Designing a minibinder against proteasome assembly chaperone 1

The target is proteasome assembly chaperone 1 from a leafhopper (Cicadellidae), and the sequence used here may be one domain of the protein. The site combines a stretch near its amino terminus, helical surfaces, a short piece of strand and loops that offer both side chains and exposed backbone.

Target sequence: MATYFGEIIEPNSRCFVTDGEECSIENRYSLESEISTTDEVVPTHEYILIACGKIMHDFVMTFLISNHTKVVEKYSIVLKPTDSEKFTKKKMTYTLYNLTANTVLFVCEQLPHLYFANSLLVKLKPWIEKAKHTIVLTTDHMSNFKPRGGLQPFLRSLRTNCCTMKVEAANLELPNTISGLSAAVMSWCQGHKKSAVVYTVYVEAPHLDSIIAEPLLHLMKTPHFCHLPISANTNKLQVIIHNAQLQNSNLYL

Starting minibinder, 67 residues: MEKNFMLEVGNKYVFVATDSWDELIEIAREVLKEYKEEYGIDEPITITIYDEDGNIVRVISSDDDDD

All structures and changes in binding described here come from computation, and none has been checked by experiment.

The binder lays its second strand across the site. Binder Y13 rests against target F5, N118, A183 and A184, while binder F15 sits among target L158, A183, M186 and Q190 and pairs its backbone with target I178. The binder's other strands, its first helix and its loops supply the surrounding contacts. Each round edits the running best, which at first is the starting design.

Round 1 changes E to D at position 2 and E to H at position 52. The pair is predicted to destabilize the complex greatly and is dropped. Both positions lie in binder loops. E2 only grazes target L174, whereas E52 packs and hydrogen bonds with target N161 and bonds through its backbone to target Q190. The variant cannot be placed reliably on the target. Disturbing E52 seems the likelier cause, though the edits are not separated.

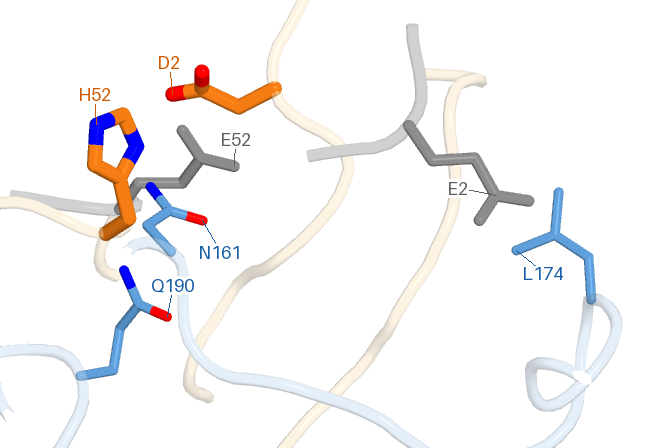
Binder E to H at position 52 and E to D at position 2, overlaid on the earlier pose near target N161, L174 and Q190, with old side chains gray, new ones orange and target residues blue. The close-ups each come from a single predicted structure, whose polar contacts are dashed; a bond that most other predictions lack is treated as absent in the text.

Round 2 changes Y to H at position 39 and E to P at position 43. The calculation strongly disfavors this variant, so the running best stands. Binder Y39, in the first helix, leans on target H113 and L114, and loop residue E43 brushes target F16. No dependable arrangement emerges afterward. A smaller, more polar ring may cover the leucine poorly, or proline may distort the loop.

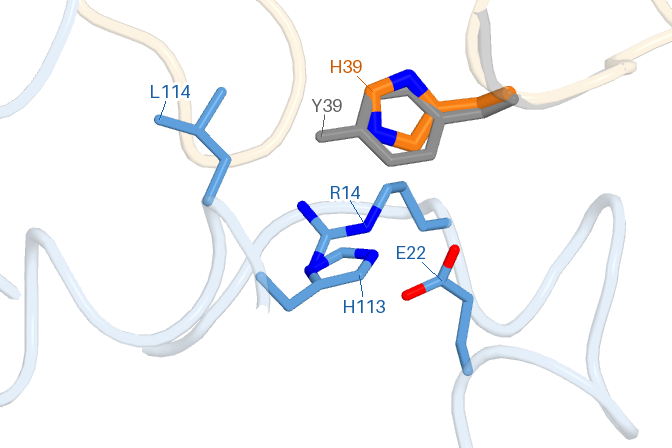
Binder Y to H at position 39, overlaid on the earlier pose near target H113 and L114.

In round 3, the edits are V to A at position 16 and E to P at position 52. The result is expected to be a much weaker binder and is set aside. Alanine shortens a second-strand side chain that rests on target T177, and proline removes the carboxylate available to target N161 while restricting the backbone. Either could explain why the model finds no convincing fit.

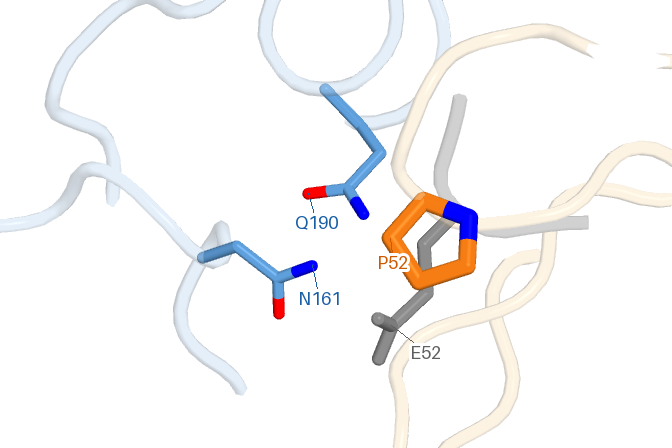
Binder E to P at position 52, with target N161 and Q190.

Round 4 changes M to F at position 6. This edit is predicted to destabilize the complex severely and is not kept. Binder M6, on the first strand, fits against target F5, S187 and Q190, but with phenylalanine the binder's placement becomes uncertain. Both residues are hydrophobic, so shape is the probable issue: methionine can bend into a space that may not admit a rigid ring.

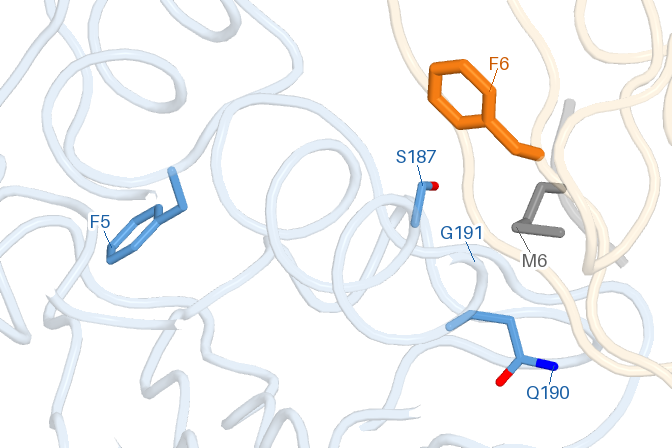
Binder M to F at position 6, with target F5, S187, Q190 and G191.

Round 5 combines N to F at position 11, Y to L at position 13 and F to G at position 15. The combination is heavily disfavored by the calculation and is discarded. Binder N11 lies in a loop against target P11 and Y115, and Y13 and F15 fill the center of the site. Leucine cannot reproduce the tyrosine's hydrogen bond to target N118, and glycine has no side chain to pack. Stripping the central strand plausibly explains the lack of a credible pose, although no single edit can be blamed.

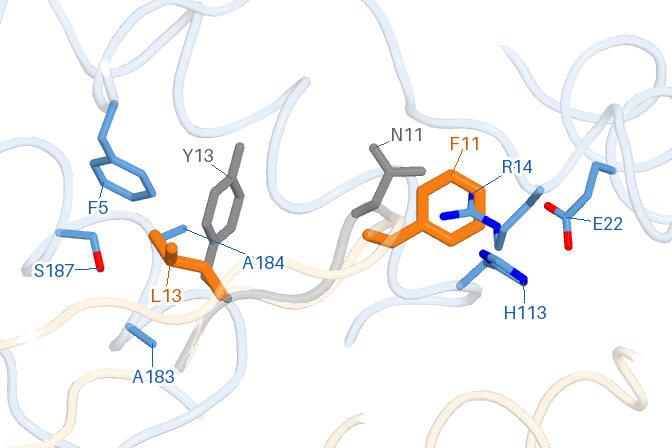
Binder Y to L at position 13 and N to F at position 11, overlaid on the earlier pose near target F5, H113, A183 and A184.

Round 6 changes G to Y at position 10, E to I at position 23 and G to Q at position 40. A weaker binder is expected, and the running best is unchanged. The new loop residue Y10 packs and hydrogen bonds with target R14, which glycine hardly reached. Helix position 23 still skims target L174 and P175, loop position 40 loses its faint touch on target T18, and the binder shifts. The added contacts do not explain the decline. Perhaps the loops depend on backbone angles that glycine adopts most easily.

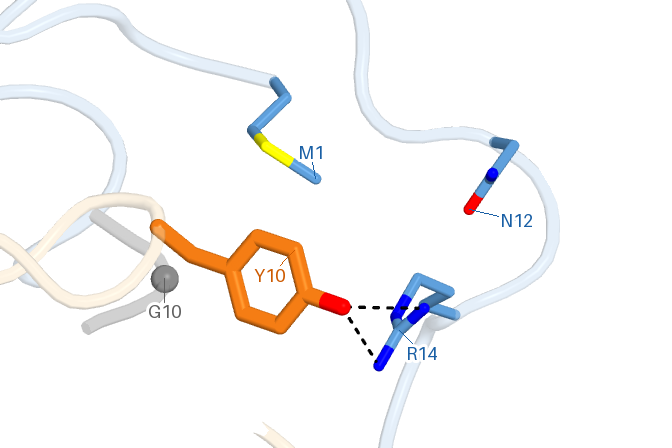
Binder G to Y at position 10, with target M1, N12 and R14.

Round 7 changes D to G at position 53. The edit is predicted to destabilize the complex greatly, so aspartate stays. This binder loop residue forms a salt bridge with target K193 and a backbone hydrogen bond to target Y4. With glycine, no trustworthy pose remains, which suggests that the starting design relies on the charge, on the shape of the loop or on both.

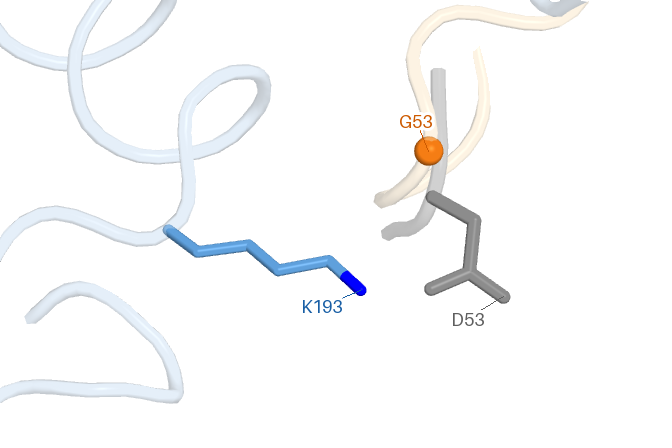
Binder D to G at position 53, with target K193.

Round 8 brings Y to E at position 13, I to A at position 27 and Y to F at position 50. The calculation disfavors the set by a wide margin, and it is dropped. Glutamate puts a charge where a ring covered target F5, A183 and A184. Alanine trims the helix side chain that meets target P175 and T177, and phenylalanine removes a hydroxyl from the third strand beside target F5. Burying a charge is a reasonable suspect, but the variant has no reliable pose in which to check this.

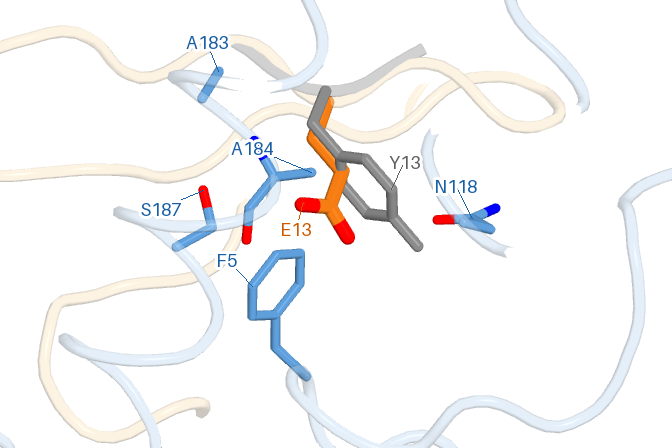
Binder Y to E at position 13, overlaid on the earlier pose near target F5, N118, A183 and A184.

In round 9, the edits are D to H at position 19, Y to H at position 39 and E to Q at position 52. This variant is expected to be a far weaker binder and is not carried forward. Its position on the target is unresolved. Binder loop residue D19 has only a glancing contact with target L174, so suspicion falls on Y39, against target H113 and L114, and E52, against target N161. Neither has been edited alone.

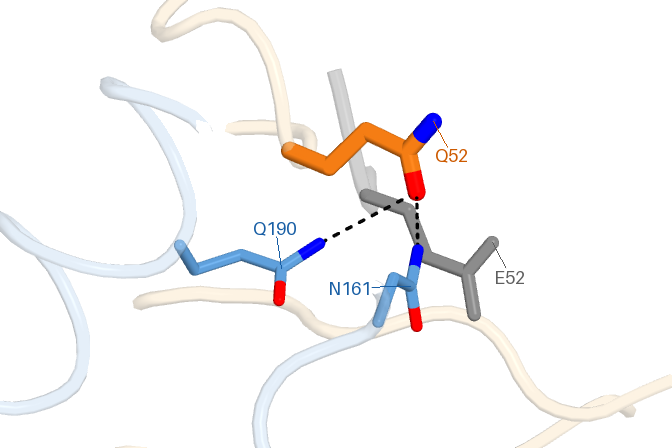
Binder E to Q at position 52, with target N161 and Q190.

Round 10 changes N to Y at position 11. The edit is predicted to stabilize the complex, and the variant becomes the running best. Where asparagine met target P11 and Y115, tyrosine lies against target H113, L114 and Y115, and the binder shifts its seat. The broad ring probably suits this aromatic and aliphatic patch better than a small amide does.

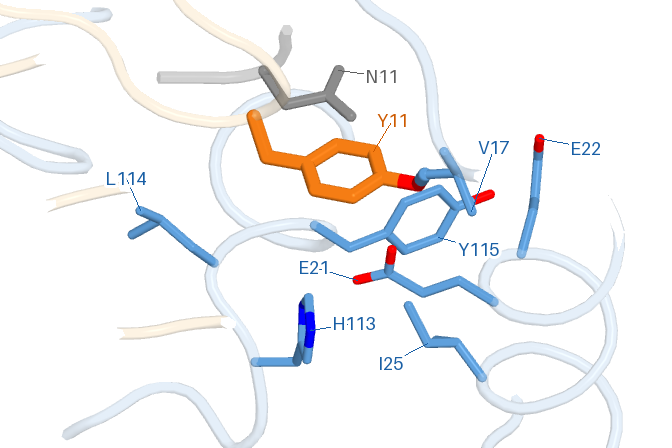
Binder N to Y at position 11, with target I25, H113, L114 and Y115.

Round 11 changes I to V at position 27 and I to V at position 56. The calculation favors the pair, and both join the running best. Helix position 27 trades target T177 for L174 while keeping P175, and binder V16 now reaches target L174 too. V56, in a loop, gains only a light touch on target T3. A slightly smaller side chain may let helix and strand settle around the target loop, though the credit cannot be divided.

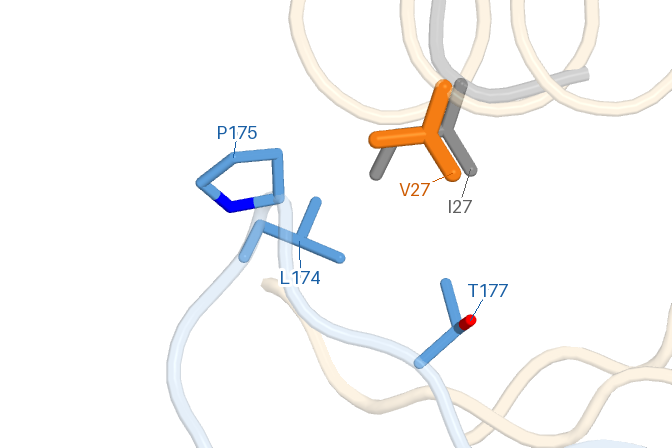
Binder I to V at position 27, with target L174, P175 and T177.

Round 12 changes L to M at position 7 and Y to M at position 13. Predicted stability is about the same, so the running best is retained. First-strand position 7 remains marginal to target F5. M13 keeps the packing with target F5 and A184 and the backbone bond that Y13 now makes to target G180, but gives up N118 and A183. Binder Y39 also loses target L114. The tolerance suggests that hydrophobic bulk and backbone pairing do much of the work at position 13.

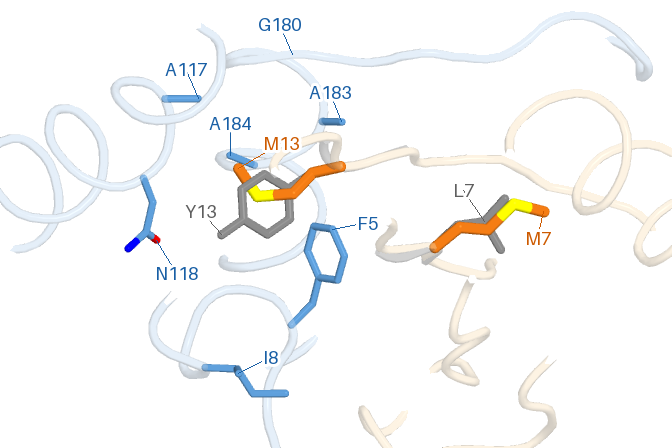
Binder Y to M at position 13 and L to M at position 7, with target F5, N118, G180, A183 and A184.

Round 13 combines A to Q at position 17, G to M at position 54 and D to P at position 65. The calculation shows no clear preference, and the edits are left behind. Q17, on the second strand, packs against target L158 and hydrogen bonds to target N171. Loop residue M54 exchanges glycine's backbone bond to target F5 for packing with target Y4, F5 and G191, while position 65 makes no lasting contact. Binder V27 loses target L174 and binder Y50 loses target F5, so gains and losses may cancel.

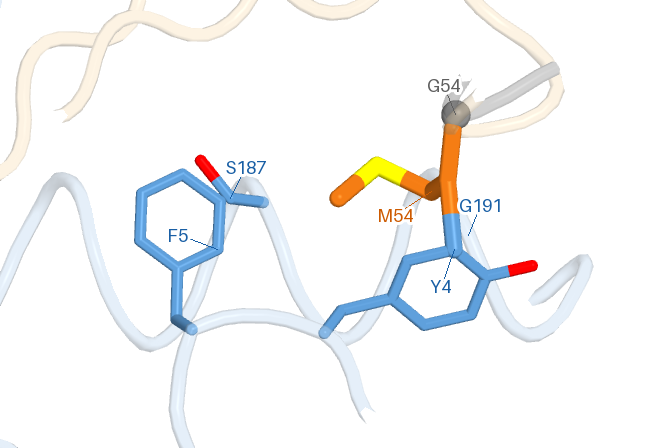
Binder G to M at position 54, with target Y4, F5, S187 and G191.

Round 14 changes E to Y at position 34. A much weaker binder is expected, so glutamate stays. This helix residue only just reaches target K146, yet the variant has no well-defined pose. So slight a contact does not explain the result, although longer-range charge attraction or the stability of the binder's own fold might contribute.

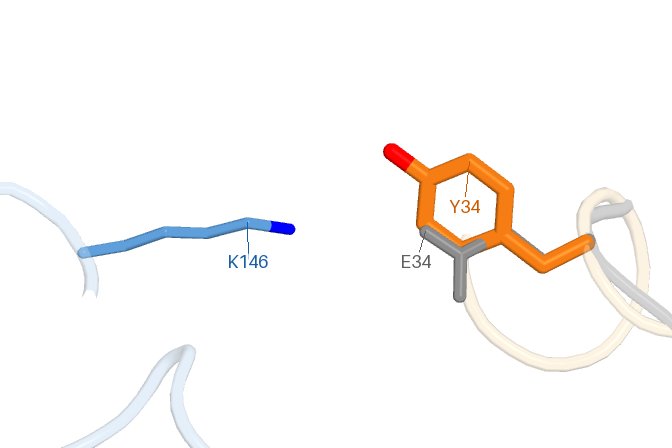
Binder E to Y at position 34, overlaid on the earlier pose near target K146.

Round 15 changes M to A at position 6, E to L at position 8 and K to L at position 12. Together they are predicted to stabilize the complex, and all enter the running best. A6 keeps target F5 but releases S187 and Q190. L8, also on the first strand, has no persistent target contact, and L12, on the second, meets target L114 as lysine did. Elsewhere, binder Y13 regains its hydrogen bond to target N118, E52 packs against target Q190, and Y39 loses target H113. Leucine is a natural partner for leucine, and alanine fits the crowding inferred in round 4, but neither effect is isolated.

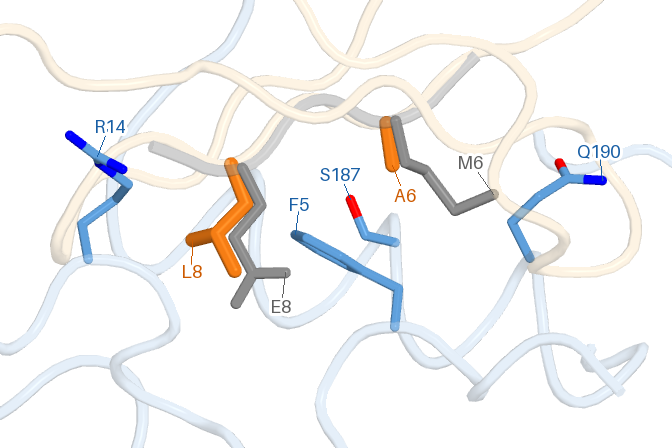
Binder M to A at position 6 and E to L at position 8, with target F5, R14, S187 and Q190.

Round 16 changes F to L at position 15 and N to L at position 55. The pair is strongly disfavored by the calculation and is not adopted. L15 keeps target L158, A183 and M186 and the backbone bond to I178, but no longer reaches S187 or Q190. Loop residue L55 skims the target's amino terminus. As the binder shifts, its E2, E23 and G54 gain contacts, while N4 loses its bond to target N161, and V16 and T18 leave target L174. The phenylalanine ring may hold the strand in position, though L55 could share responsibility.

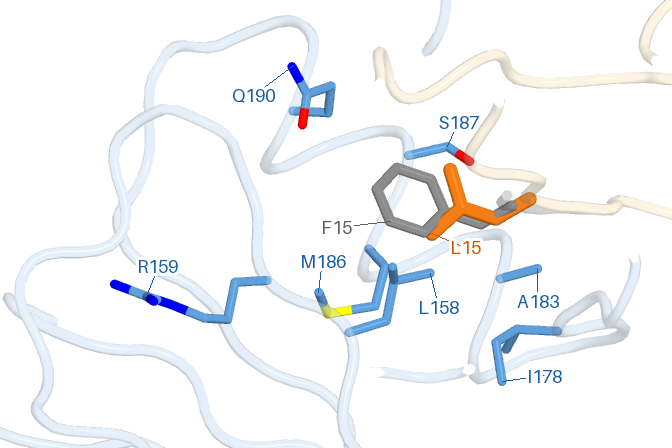
Binder F to L at position 15, with target L158, I178, A183, M186, S187 and Q190.

The best design overall comes from round 15 and is expected to be a far stronger binder than the start. It carries A6, L8, Y11, L12, V27 and V56, and its interface is modelled with confidence.

Final sequence: MEKNFALLVGYLYVFVATDSWDELIEVAREVLKEYKEEYGIDEPITITIYDEDGNVVRVISSDDDDD

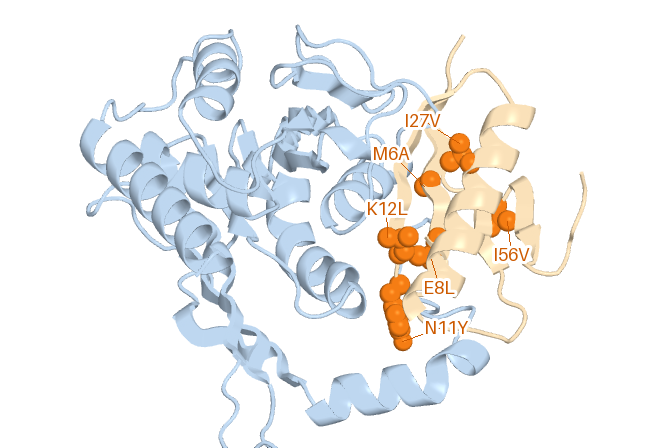
The whole final complex, with the target pale blue, the binder pale orange and side chains that differ from the start as orange spheres.

For this target, the predictions favor a binder strand that pairs its backbone with target I178 and G180 and carries large hydrophobic side chains. Phenylalanine is preferred at binder position 15, and tyrosine at 13, where methionine appears tolerated. Tyrosine at 11, against target H113, L114 and Y115, is the one gain traced to a single edit, and binder L12 and Y39 help cover that patch. Valines at 14, 16 and 27 suit the target loop from L174 to T177. Binder N4 and E52 supply hydrogen bonds to target N161 and Q190, while a small or flexible residue at 6 joins Y50 against target F5.

The predictions argue directly against phenylalanine at binder position 6, tyrosine in place of E34 and glycine in place of D53. With less certainty, because the edits came in groups, they also discourage a charge at 13, a smaller side chain at 15, histidine at 39 and replacing E52.